Side-chain edits in a minibinder against a Moraxella atlantae deaminase

The target was a deaminase from Moraxella atlantae, or possibly one domain of it.

Target sequence: MNFMQYAYEVSKQSTCLKRRVGCVVVKDNIVISIGFNHGYDEVCHCDMNNKNPHVLHAEEMALKDIDSADSIYVTYKPCDKCMLIIQSKGIKNVYYK

Starting minibinder, 89 residues: MIKLSSLLKRAKKMSEETLKLFFRIMFGNLSEKDLERIIKAVKAKKGSKRRLRIRGKNPDGEEIVYELNINNSDDDDDNELTVYKLKKQ

Computed backbone of the complex, before any changes:
Amino acid sequence: MNFMQYAYEVSKQSTCLKRRVGCVVVKDNIVISIGFNHGYDEVCHCDMNNKNPHVLHAEEMALKDIDSADSIYVTYKPCDKCMLIIQSKGIKNVYYK
Amino acid sequence: MIKLSSLLKRAKKMSEETLKLFFRIMFGNLSEKDLERIIKAVKAKKGSKRRLRIRGKNPDGEEIVYELNINNSDDDDDNELTVYKLKKQ
């Protein structure tokens, strides 16, 4: 099973109505973190413009408290904010669908 | 060796189902017994130190023995989990 397939499995933990996003972070060929988008409750109102400040992105959850990693796999294209976070962790390989 | 400096802090915020998914993905095909051992160690009380050896698989399907060293410090910022891959003989 590849890392993108793992990211899809993680996305199933999301309770968002519009789009369920999953993410895995890889270092030394090991998944060292996962994340999925979520909000205050089981139902979140994810917006492509990210205008709801109570929604956490999958990448934000996965990269919280991560010092460095080799690659990240996300089931949906990261927004500009998340791309900056990814770059700040020294991640050179970003894969998305 | 992989240090997961804040995993123990994050584990307090994760549901057991999410943690089980995480460790199954991280270490591959784990037994339910090994999963429960890891979760118990990760959620152990402050001041505990645990060393576990578990059998997992890498993405290529090769069996790997992992050694986990889990330190639940009184200061959450000093919590550590380190993961070592042990070579097969």
């Amino acid at each position: 099973m590849n890392f993108m397939q793992y990211a899809y499995e993680v996305s199933k933990q999301s309770t968002c109505l519009k789009r369920r996003v999953g993410c895995v972070v890889v270092k030394d060929n090991i998944v060292i973190s996962i994340g999925f988008n979520h909000g205050y409750d089981e139902v979140c109102h994810c917006d492509m413009n990210n205008k709801n400040p109570h929604v956490l992105h999958a990448e934000e959850m996965a990269l919280k408290d991560i010092d460095s990693a080799d690659s990240i796999y996300v089931t949906y294209k990261p927004c500009d904010k998340c791309m900056l976070i990814i770059q700040s962790k020294g991640i050179k390989n970003v894969y998305y669908k | 060796m992989i240090k997961l400096s804040s995993l123990l802090k994050r584990a307090k915020k994760m549901s057991e189902e999410t943690l089980k998914l995480f460790f199954r993905i991280m270490f591959g095909n784990l037994s339910e017994k090994d999963l429960e051992r890891i979760i118990k160690a990760v959620k152990a009380k402050k001041g505990s130190k645990r060393r576990l050896r578990i059998r997992g698989k890498n993405p290529d399907g090769e069996e790997i023995v992992y050694e986990l060293n889990i330190n639940n410090s009184d200061d959450d910022d000093d919590n550590e989990l380190t993961v070592y891959k042990l070579k097969k003989q």

All structures and binding effects described here are computed estimates that only experiments could confirm.

The first mutant carried Met26→Gln and was predicted to bind the target far less avidly than the starting design, which served as the baseline. Met26, in the binder's second helix, had rested against Val31 and Ile32 on a strand of the target. With glutamine, no reliable bound arrangement emerged. The two side chains are similar in length, so the likely trouble was a polar amide placed against hydrocarbon. Methionine was kept.

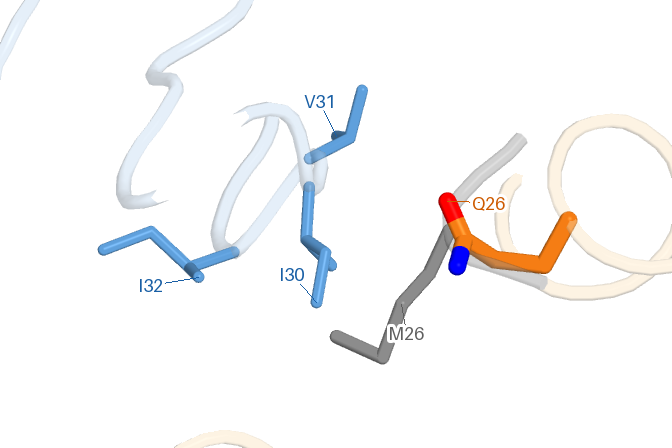
Met26→Gln beside target Ile30, Val31 and Ile32, with the old side chain in gray, the new one in orange and target residues in blue. Only one of the repeated predictions is pictured each time, with dashes for its possible hydrogen bonds; the discussion ignores those that don't recur across predictions.

When Leu4→Phe was applied to the binder, predicted binding stayed about flat. This residue lay in the loop near the binder's N-terminus, and leucine and phenylalanine both leaned on the target's Ile32. Either hydrophobic group apparently served, and the larger ring found no additional partner. The baseline was unchanged.

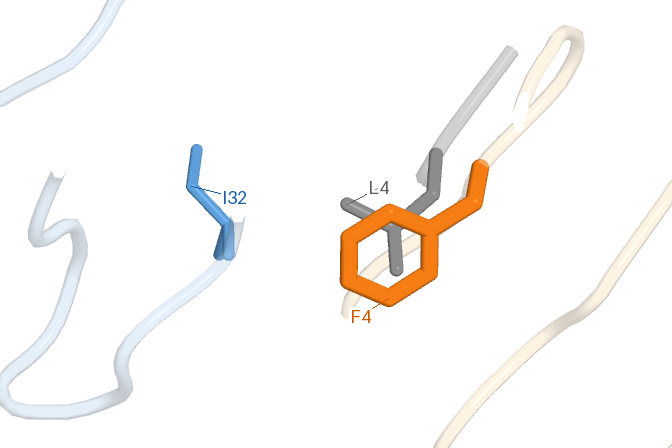
Leu4→Phe beside target Ile32.

Once the binder acquired Ile25→Leu, the complex was expected to be more stable. Both isomers, projecting from the second helix, touched the target's helical Tyr6 and its strand residue Val31, so a change of partners did not explain the gain. Leucine branches farther from the backbone and generally suits a helix better, which may have let it sit more comfortably in this nonpolar site. This mutant became the baseline.

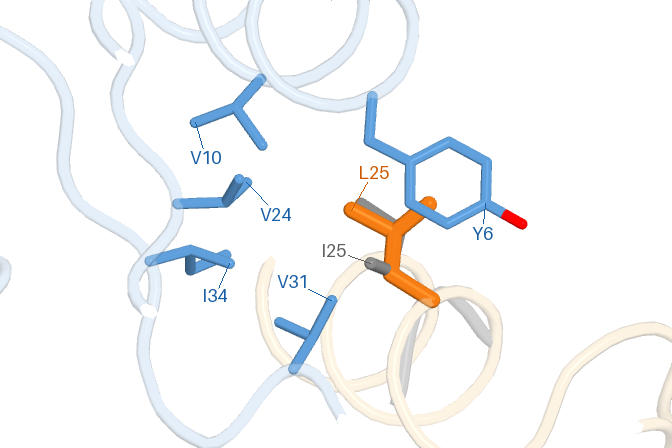
Ile25→Leu among target Tyr6, Val10, Val24, Val31 and Ile34.

With Pro59→Met, the binder was predicted to hold the target more avidly. Proline, in a binder loop, had touched the target's Met1, Phe3 and Asn29. Methionine kept Met1 and Phe3, gave up Asn29, and reached Asn2 and Tyr6. Its long, flexible side chain probably fitted the aromatic face of the target's N-terminal helix better than the compact proline ring did. The edit joined Leu25 in the baseline.

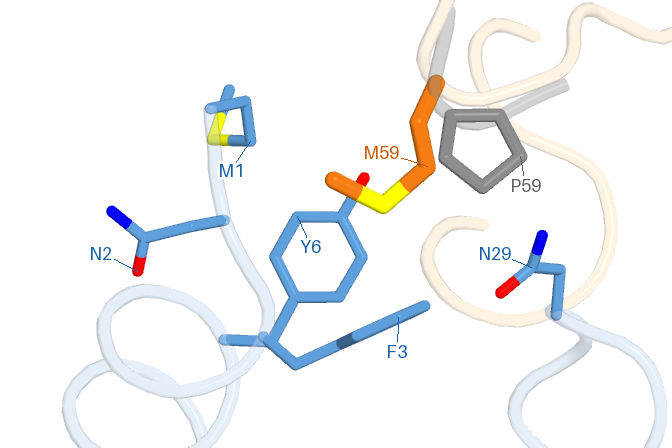
Pro59→Met near target Met1, Asn2, Phe3, Tyr6 and Asn29.

Applying Arg10→Glu made predicted binding go down. Arg10, in the binder's first helix, had formed a hydrogen bond to the target's Ser33. Glutamate instead lay against target Lys64 and made a salt bridge with it, but also brought its negative charge close to target Asp65. The new ion pair apparently could not repay both the lost hydrogen bond and that repulsion. Arginine stayed.

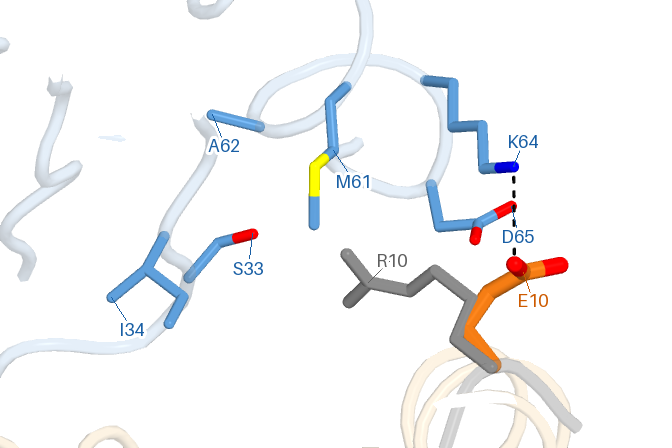
Arg10→Glu near target Ser33, Ile34, Met61, Lys64 and Asp65.

Given Phe22→Arg, the binder was expected to form a far less stable complex. Phe22 extended from the second helix across the target's Ile32, Ser33 and Ile34, whereas the arginine mutant could not be placed on the target with confidence. A large charged group was probably costly to bury against this largely nonpolar stretch of strand. The edit was discarded.

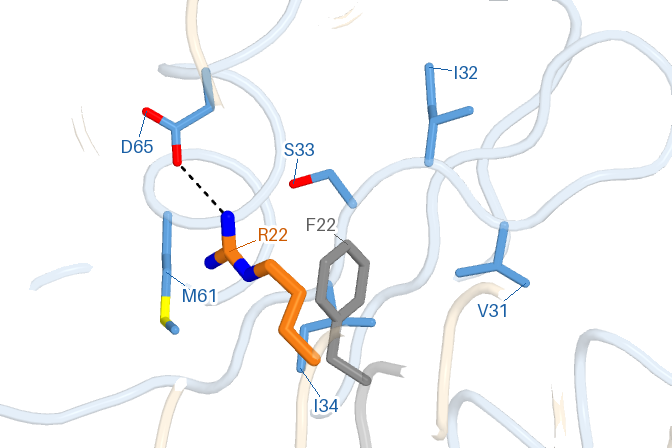
Phe22→Arg near target Val31, Ile32, Ser33, Ile34, Met61 and Asp65.

With Phe22→Gln, the binder was predicted to bind about as avidly as the baseline. Glutamine still lay against target Ser33 and Ile34, and it formed hydrogen bonds to the backbone of target Val31 and Ile34. Elsewhere, the binder's Leu21 gained contact with target Ile34, while its Ile2 left target Ile32. A neutral amide can pair with exposed backbone groups on a strand, and this plausibly made up for the missing ring. With no clear gain, the baseline kept phenylalanine.

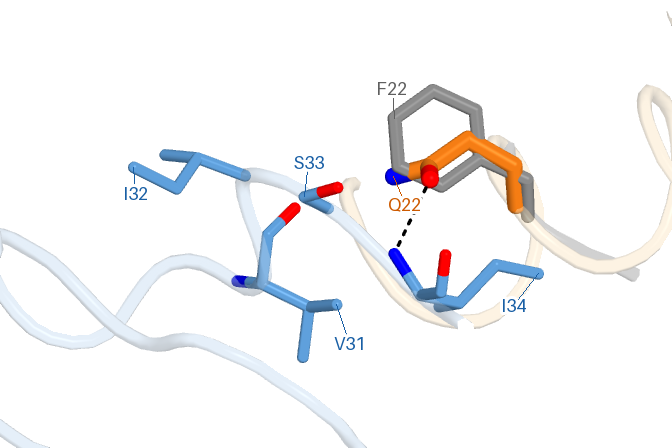
Phe22→Gln along target Val31, Ile32, Ser33 and Ile34.

When Phe22→Asn was introduced, predicted binding fell steeply. The contacts of phenylalanine with the target strand gave way to a complex too uncertain to interpret. Asparagine carries the same amide as glutamine but is a methylene shorter, so it may have been unable either to reach the backbone or to fill the space left by the ring. It was not adopted.

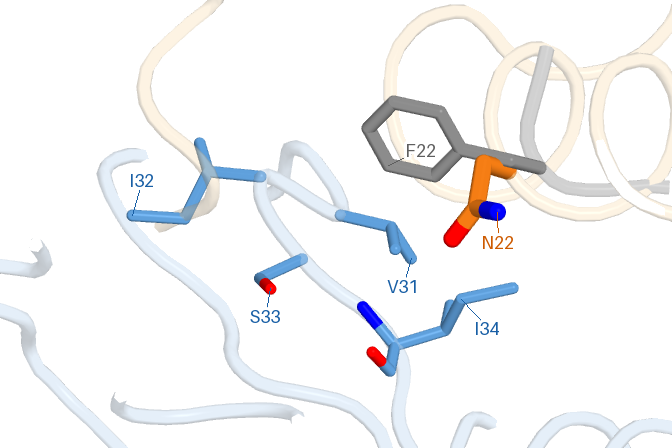
Phe22→Asn, laid onto the earlier design's pose, beside target Val31, Ile32, Ser33 and Ile34.

After the binder acquired Lys9→Arg, the modelled complex was more stable. Lysine at this position in the first helix had made no lasting contact, whereas arginine formed a salt bridge with Asp65 in a target loop. The charge was unchanged, so the longer reach and broad guanidinium group probably mattered. The binder's Arg10 also gained a hydrogen bond to the backbone of target Ile32, and its Leu81 met target Ile30. These gains seemed to outweigh binder Lys13 approaching the like-charged target Lys64 and binder Ile2 leaving target Ile32. Arg9 was carried forward with Leu25 and Met59.

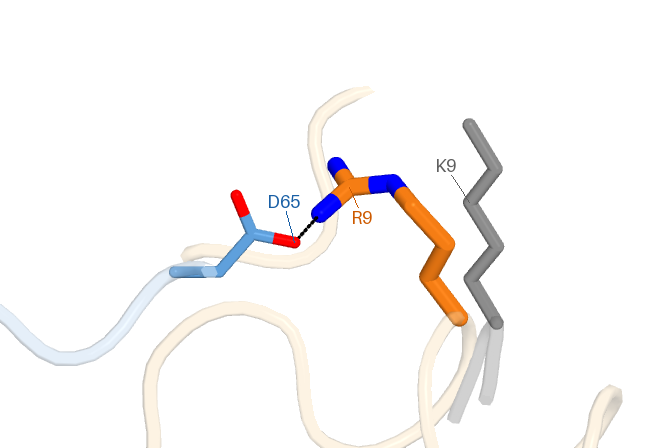
Lys9→Arg beside target Asp65.

With Phe22→Gln made on this new baseline, the binder was predicted to bind less avidly. Phenylalanine now spanned the target strand from Val31 to Ile34. Glutamine touched only Ser33 and Ile34, with a hydrogen bond to the Ile34 backbone. The binder's Met26 and Lys85 picked up target Ile32 and Ile30, respectively, but its Arg10 lost the backbone hydrogen bond, its Ile2 left target Asp28, and its Leu81 left target Ile30. A previously neutral edit had become costly, perhaps because the ring supported the fit that came with Arg9. Phe22 remained.

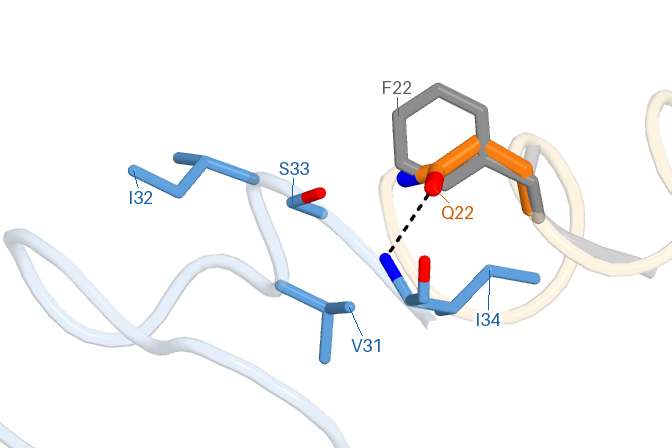
Phe22→Gln in the Arg9 background, along target Val31, Ile32, Ser33 and Ile34.

Introducing Ile2→Ser sent predicted binding sharply down. Ile2, in the binder's N-terminal loop, had lain against the target's Asp28 and Ile30. Serine only grazed Ile30, and the binder's Leu81 lost its contact with that same residue. The small hydroxyl side chain probably left a gap in a hydrophobic cluster around target Ile30. Isoleucine was retained.

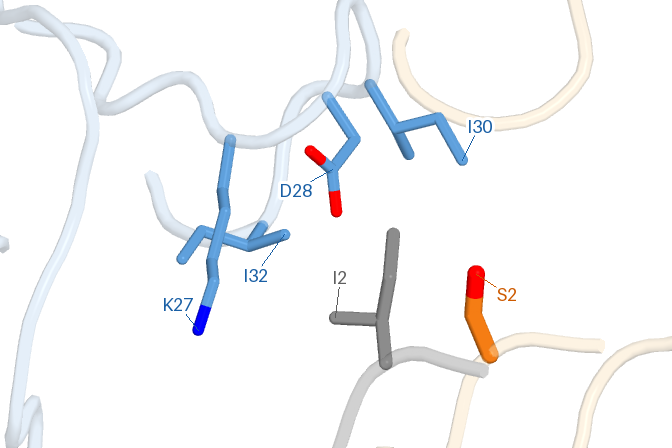
Ile2→Ser near target Lys27, Asp28, Ile30 and Ile32.

With the binder carrying Glu17→Ala, the complex was expected to be about as stable as before. Glutamate, in the second helix, had rested on the target's Gln13, which alanine scarcely reached. Losing both that contact and the charge made little difference, suggesting that the contact contributed little. The baseline stood.

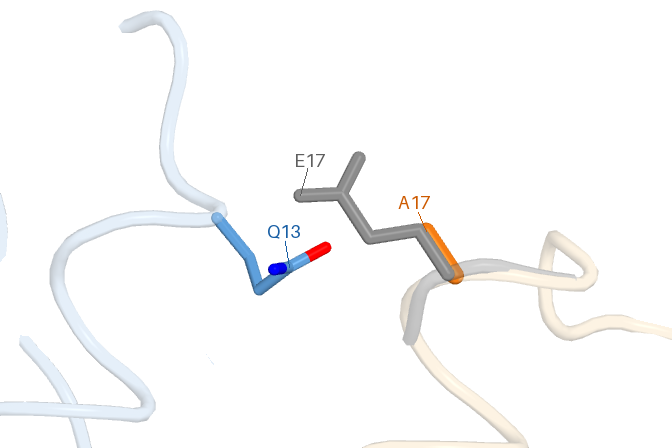
Glu17→Ala beside target Gln13.

With Ser5→His, the binder was predicted to engage the target less avidly. Serine, in the N-terminal loop, had only brushed the target's Asp65 and Asp67, and histidine found no consistent partner. The binder's Met26 gained target Val31, but its Ile2 and Leu81 lost target Asp28 and Ile30, respectively, and its Arg10 lost the bond to the target Ile32 backbone. The bulkier ring may have shifted the loop and disturbed neighboring contacts. Serine was kept.

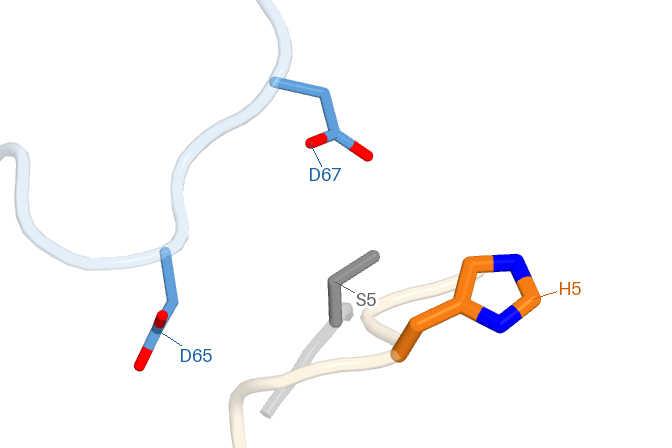
Ser5→His near target Asp65 and Asp67.

When Leu21→Asp was applied, predicted binding dropped greatly. Leu21, in the second helix, had nestled against Val10 and Gln13 on the target's N-terminal helix. The aspartate mutant gave no dependable model of the complex. A short carboxylate could not supply leucine's hydrophobic surface and would be expensive to strip of water beside a valine, which probably accounted for the loss. The edit was dropped.

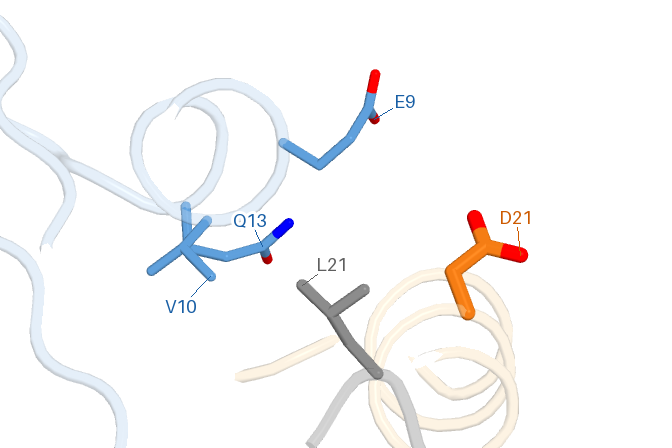
Leu21→Asp near target Glu9, Val10 and Gln13.

Once the binder acquired Leu25→Ile, restoring the original residue, the complex was predicted to be less stable. Target Tyr6 and Val31 were again the partners of both isomers. However, the binder's Ile2 traded target Asp28 for Ile32, and its Arg10 lost the backbone hydrogen bond. Binder Lys13 moved away from target Lys64, but that relief was evidently insufficient. Leucine had now been preferred in two backgrounds, supporting the inference that shape mattered here, and it stayed.

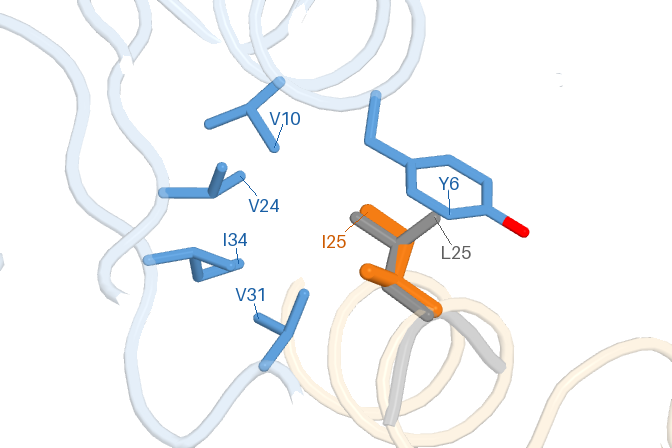
Leu25→Ile among target Tyr6, Val10, Val24, Val31 and Ile34.

With Glu17→Tyr, the binder was expected to bind less avidly. Tyrosine touched target Gln13 as glutamate had, but the neighboring binder residue Thr18 lost its hydrogen bond to Gln13. The binder's Arg10 also lost its backbone bond, and its Ile2 moved from target Asp28 to Ile32, while its Ser6 gained a bond to the backbone of target Asp65. Since alanine had been tolerated, crowding by the ring was a likelier cause than removal of the charge. Glutamate was left in place.

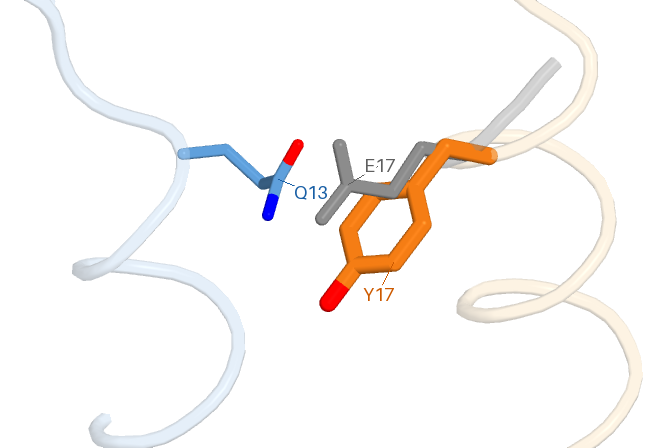
Glu17→Tyr beside target Gln13.

Applying Ser5→Asp left predicted binding essentially level. Where serine had made glancing contact with target Asp65 and Asp67, aspartate set a negative charge near Asp67. The contacts did not explain why this carried no clear penalty, although water may have screened the charges. Taken with the histidine mutant, the result suggested that size mattered more than charge at this position. The baseline did not change.

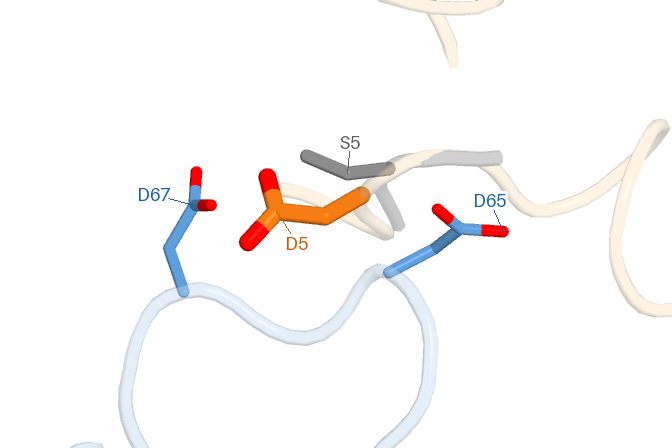
Ser5→Asp near target Asp65 and Asp67.

Given Leu25→Tyr, the binder was predicted to form a much less stable complex. Leucine had fitted against target Tyr6 and Val31, but with tyrosine no convincing binding mode was found. A site that distinguished leucine from isoleucine probably had no room for a rigid ring with a polar tip. Leucine was retained.

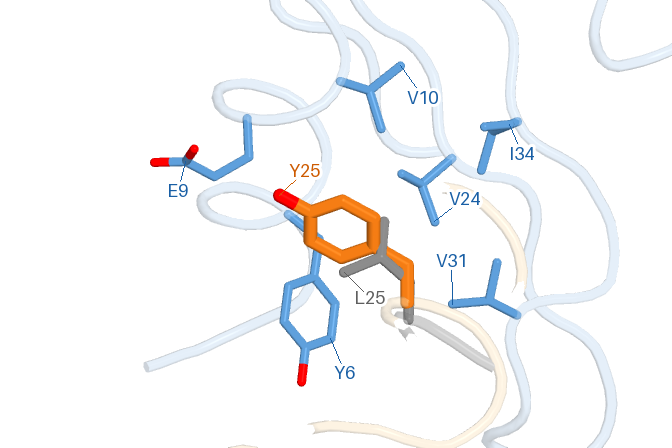
Leu25→Tyr among target Tyr6, Glu9, Val10, Val24, Val31 and Ile34.

With Met26→Gln made on the current baseline, the binder was again predicted to bind far less avidly. Methionine now only skimmed target Ile30, Val31 and Ile32, yet glutamine once more left the bound position uncertain. Such light contacts did not explain so large an effect. The amide may have been unwelcome beside this nonpolar patch, or methionine may have helped to support the binder's own fold. The edit was not kept.

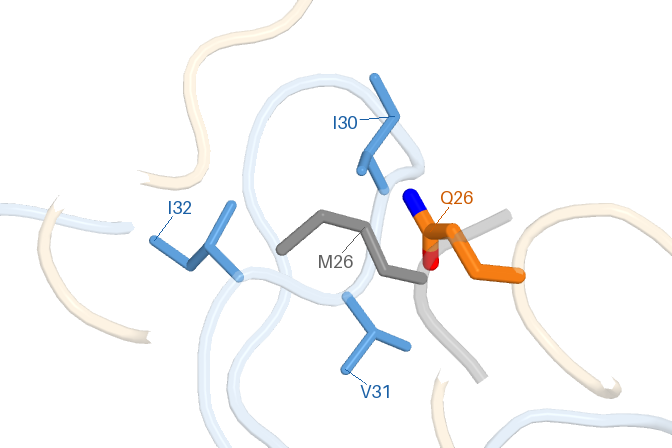
Met26→Gln in the Arg9 background, beside target Ile30, Val31 and Ile32.

The best design overall therefore carried Lys9→Arg + Ile25→Leu + Pro59→Met. It was predicted to bind far better than the starting design, and its interface was modelled with confidence.

Final sequence: MIKLSSLLRRAKKMSEETLKLFFRLMFGNLSEKDLERIIKAVKAKKGSKRRLRIRGKNMDGEEIVYELNINNSDDDDDNELTVYKLKKQ

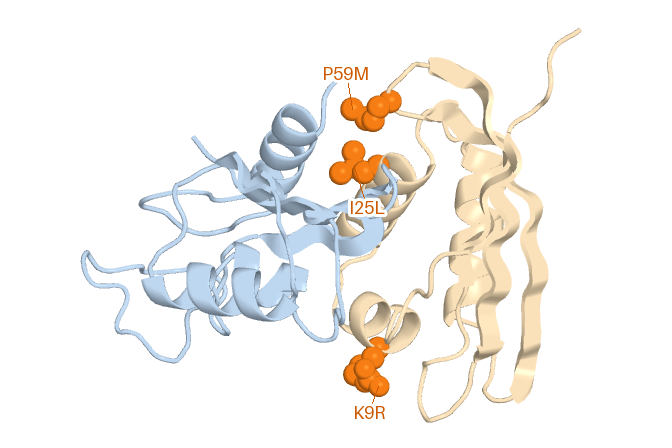
The whole final complex, with the target in pale blue, the binder in pale orange and the side chains that differ from the start as orange spheres.

Taken together, the predictions favored a binder that covered the target's strand from Ile30 to Ile34, and the adjoining N-terminal helix, with well-fitted hydrophobic side chains. The binder's second helix carried much of this interface, with Leu21 on target Val10 and Gln13, Phe22 across the strand, Leu25 against target Tyr6 and Val31, and Met26 alongside. From the binder's loops, the models favored a hydrophobic Ile2 on target Ile30 and a long, flexible Met59 on target Phe3 and Tyr6. On the polar side, they favored arginine at binder position 9 to pair with target Asp65, and at position 10 to form hydrogen bonds with target Ser33 and the Ile32 backbone.

The predictions disfavored the polar or charged replacements tried at binder positions 2, 21, 22 and 26, with glutamine at 22 tolerated only before Arg9 was present. They also argued against a negative charge at 10, isoleucine or tyrosine at 25, and added rings at 5 and 17. Phenylalanine at 4, aspartate at 5 and alanine at 17 were acceptable but offered no predicted advantage.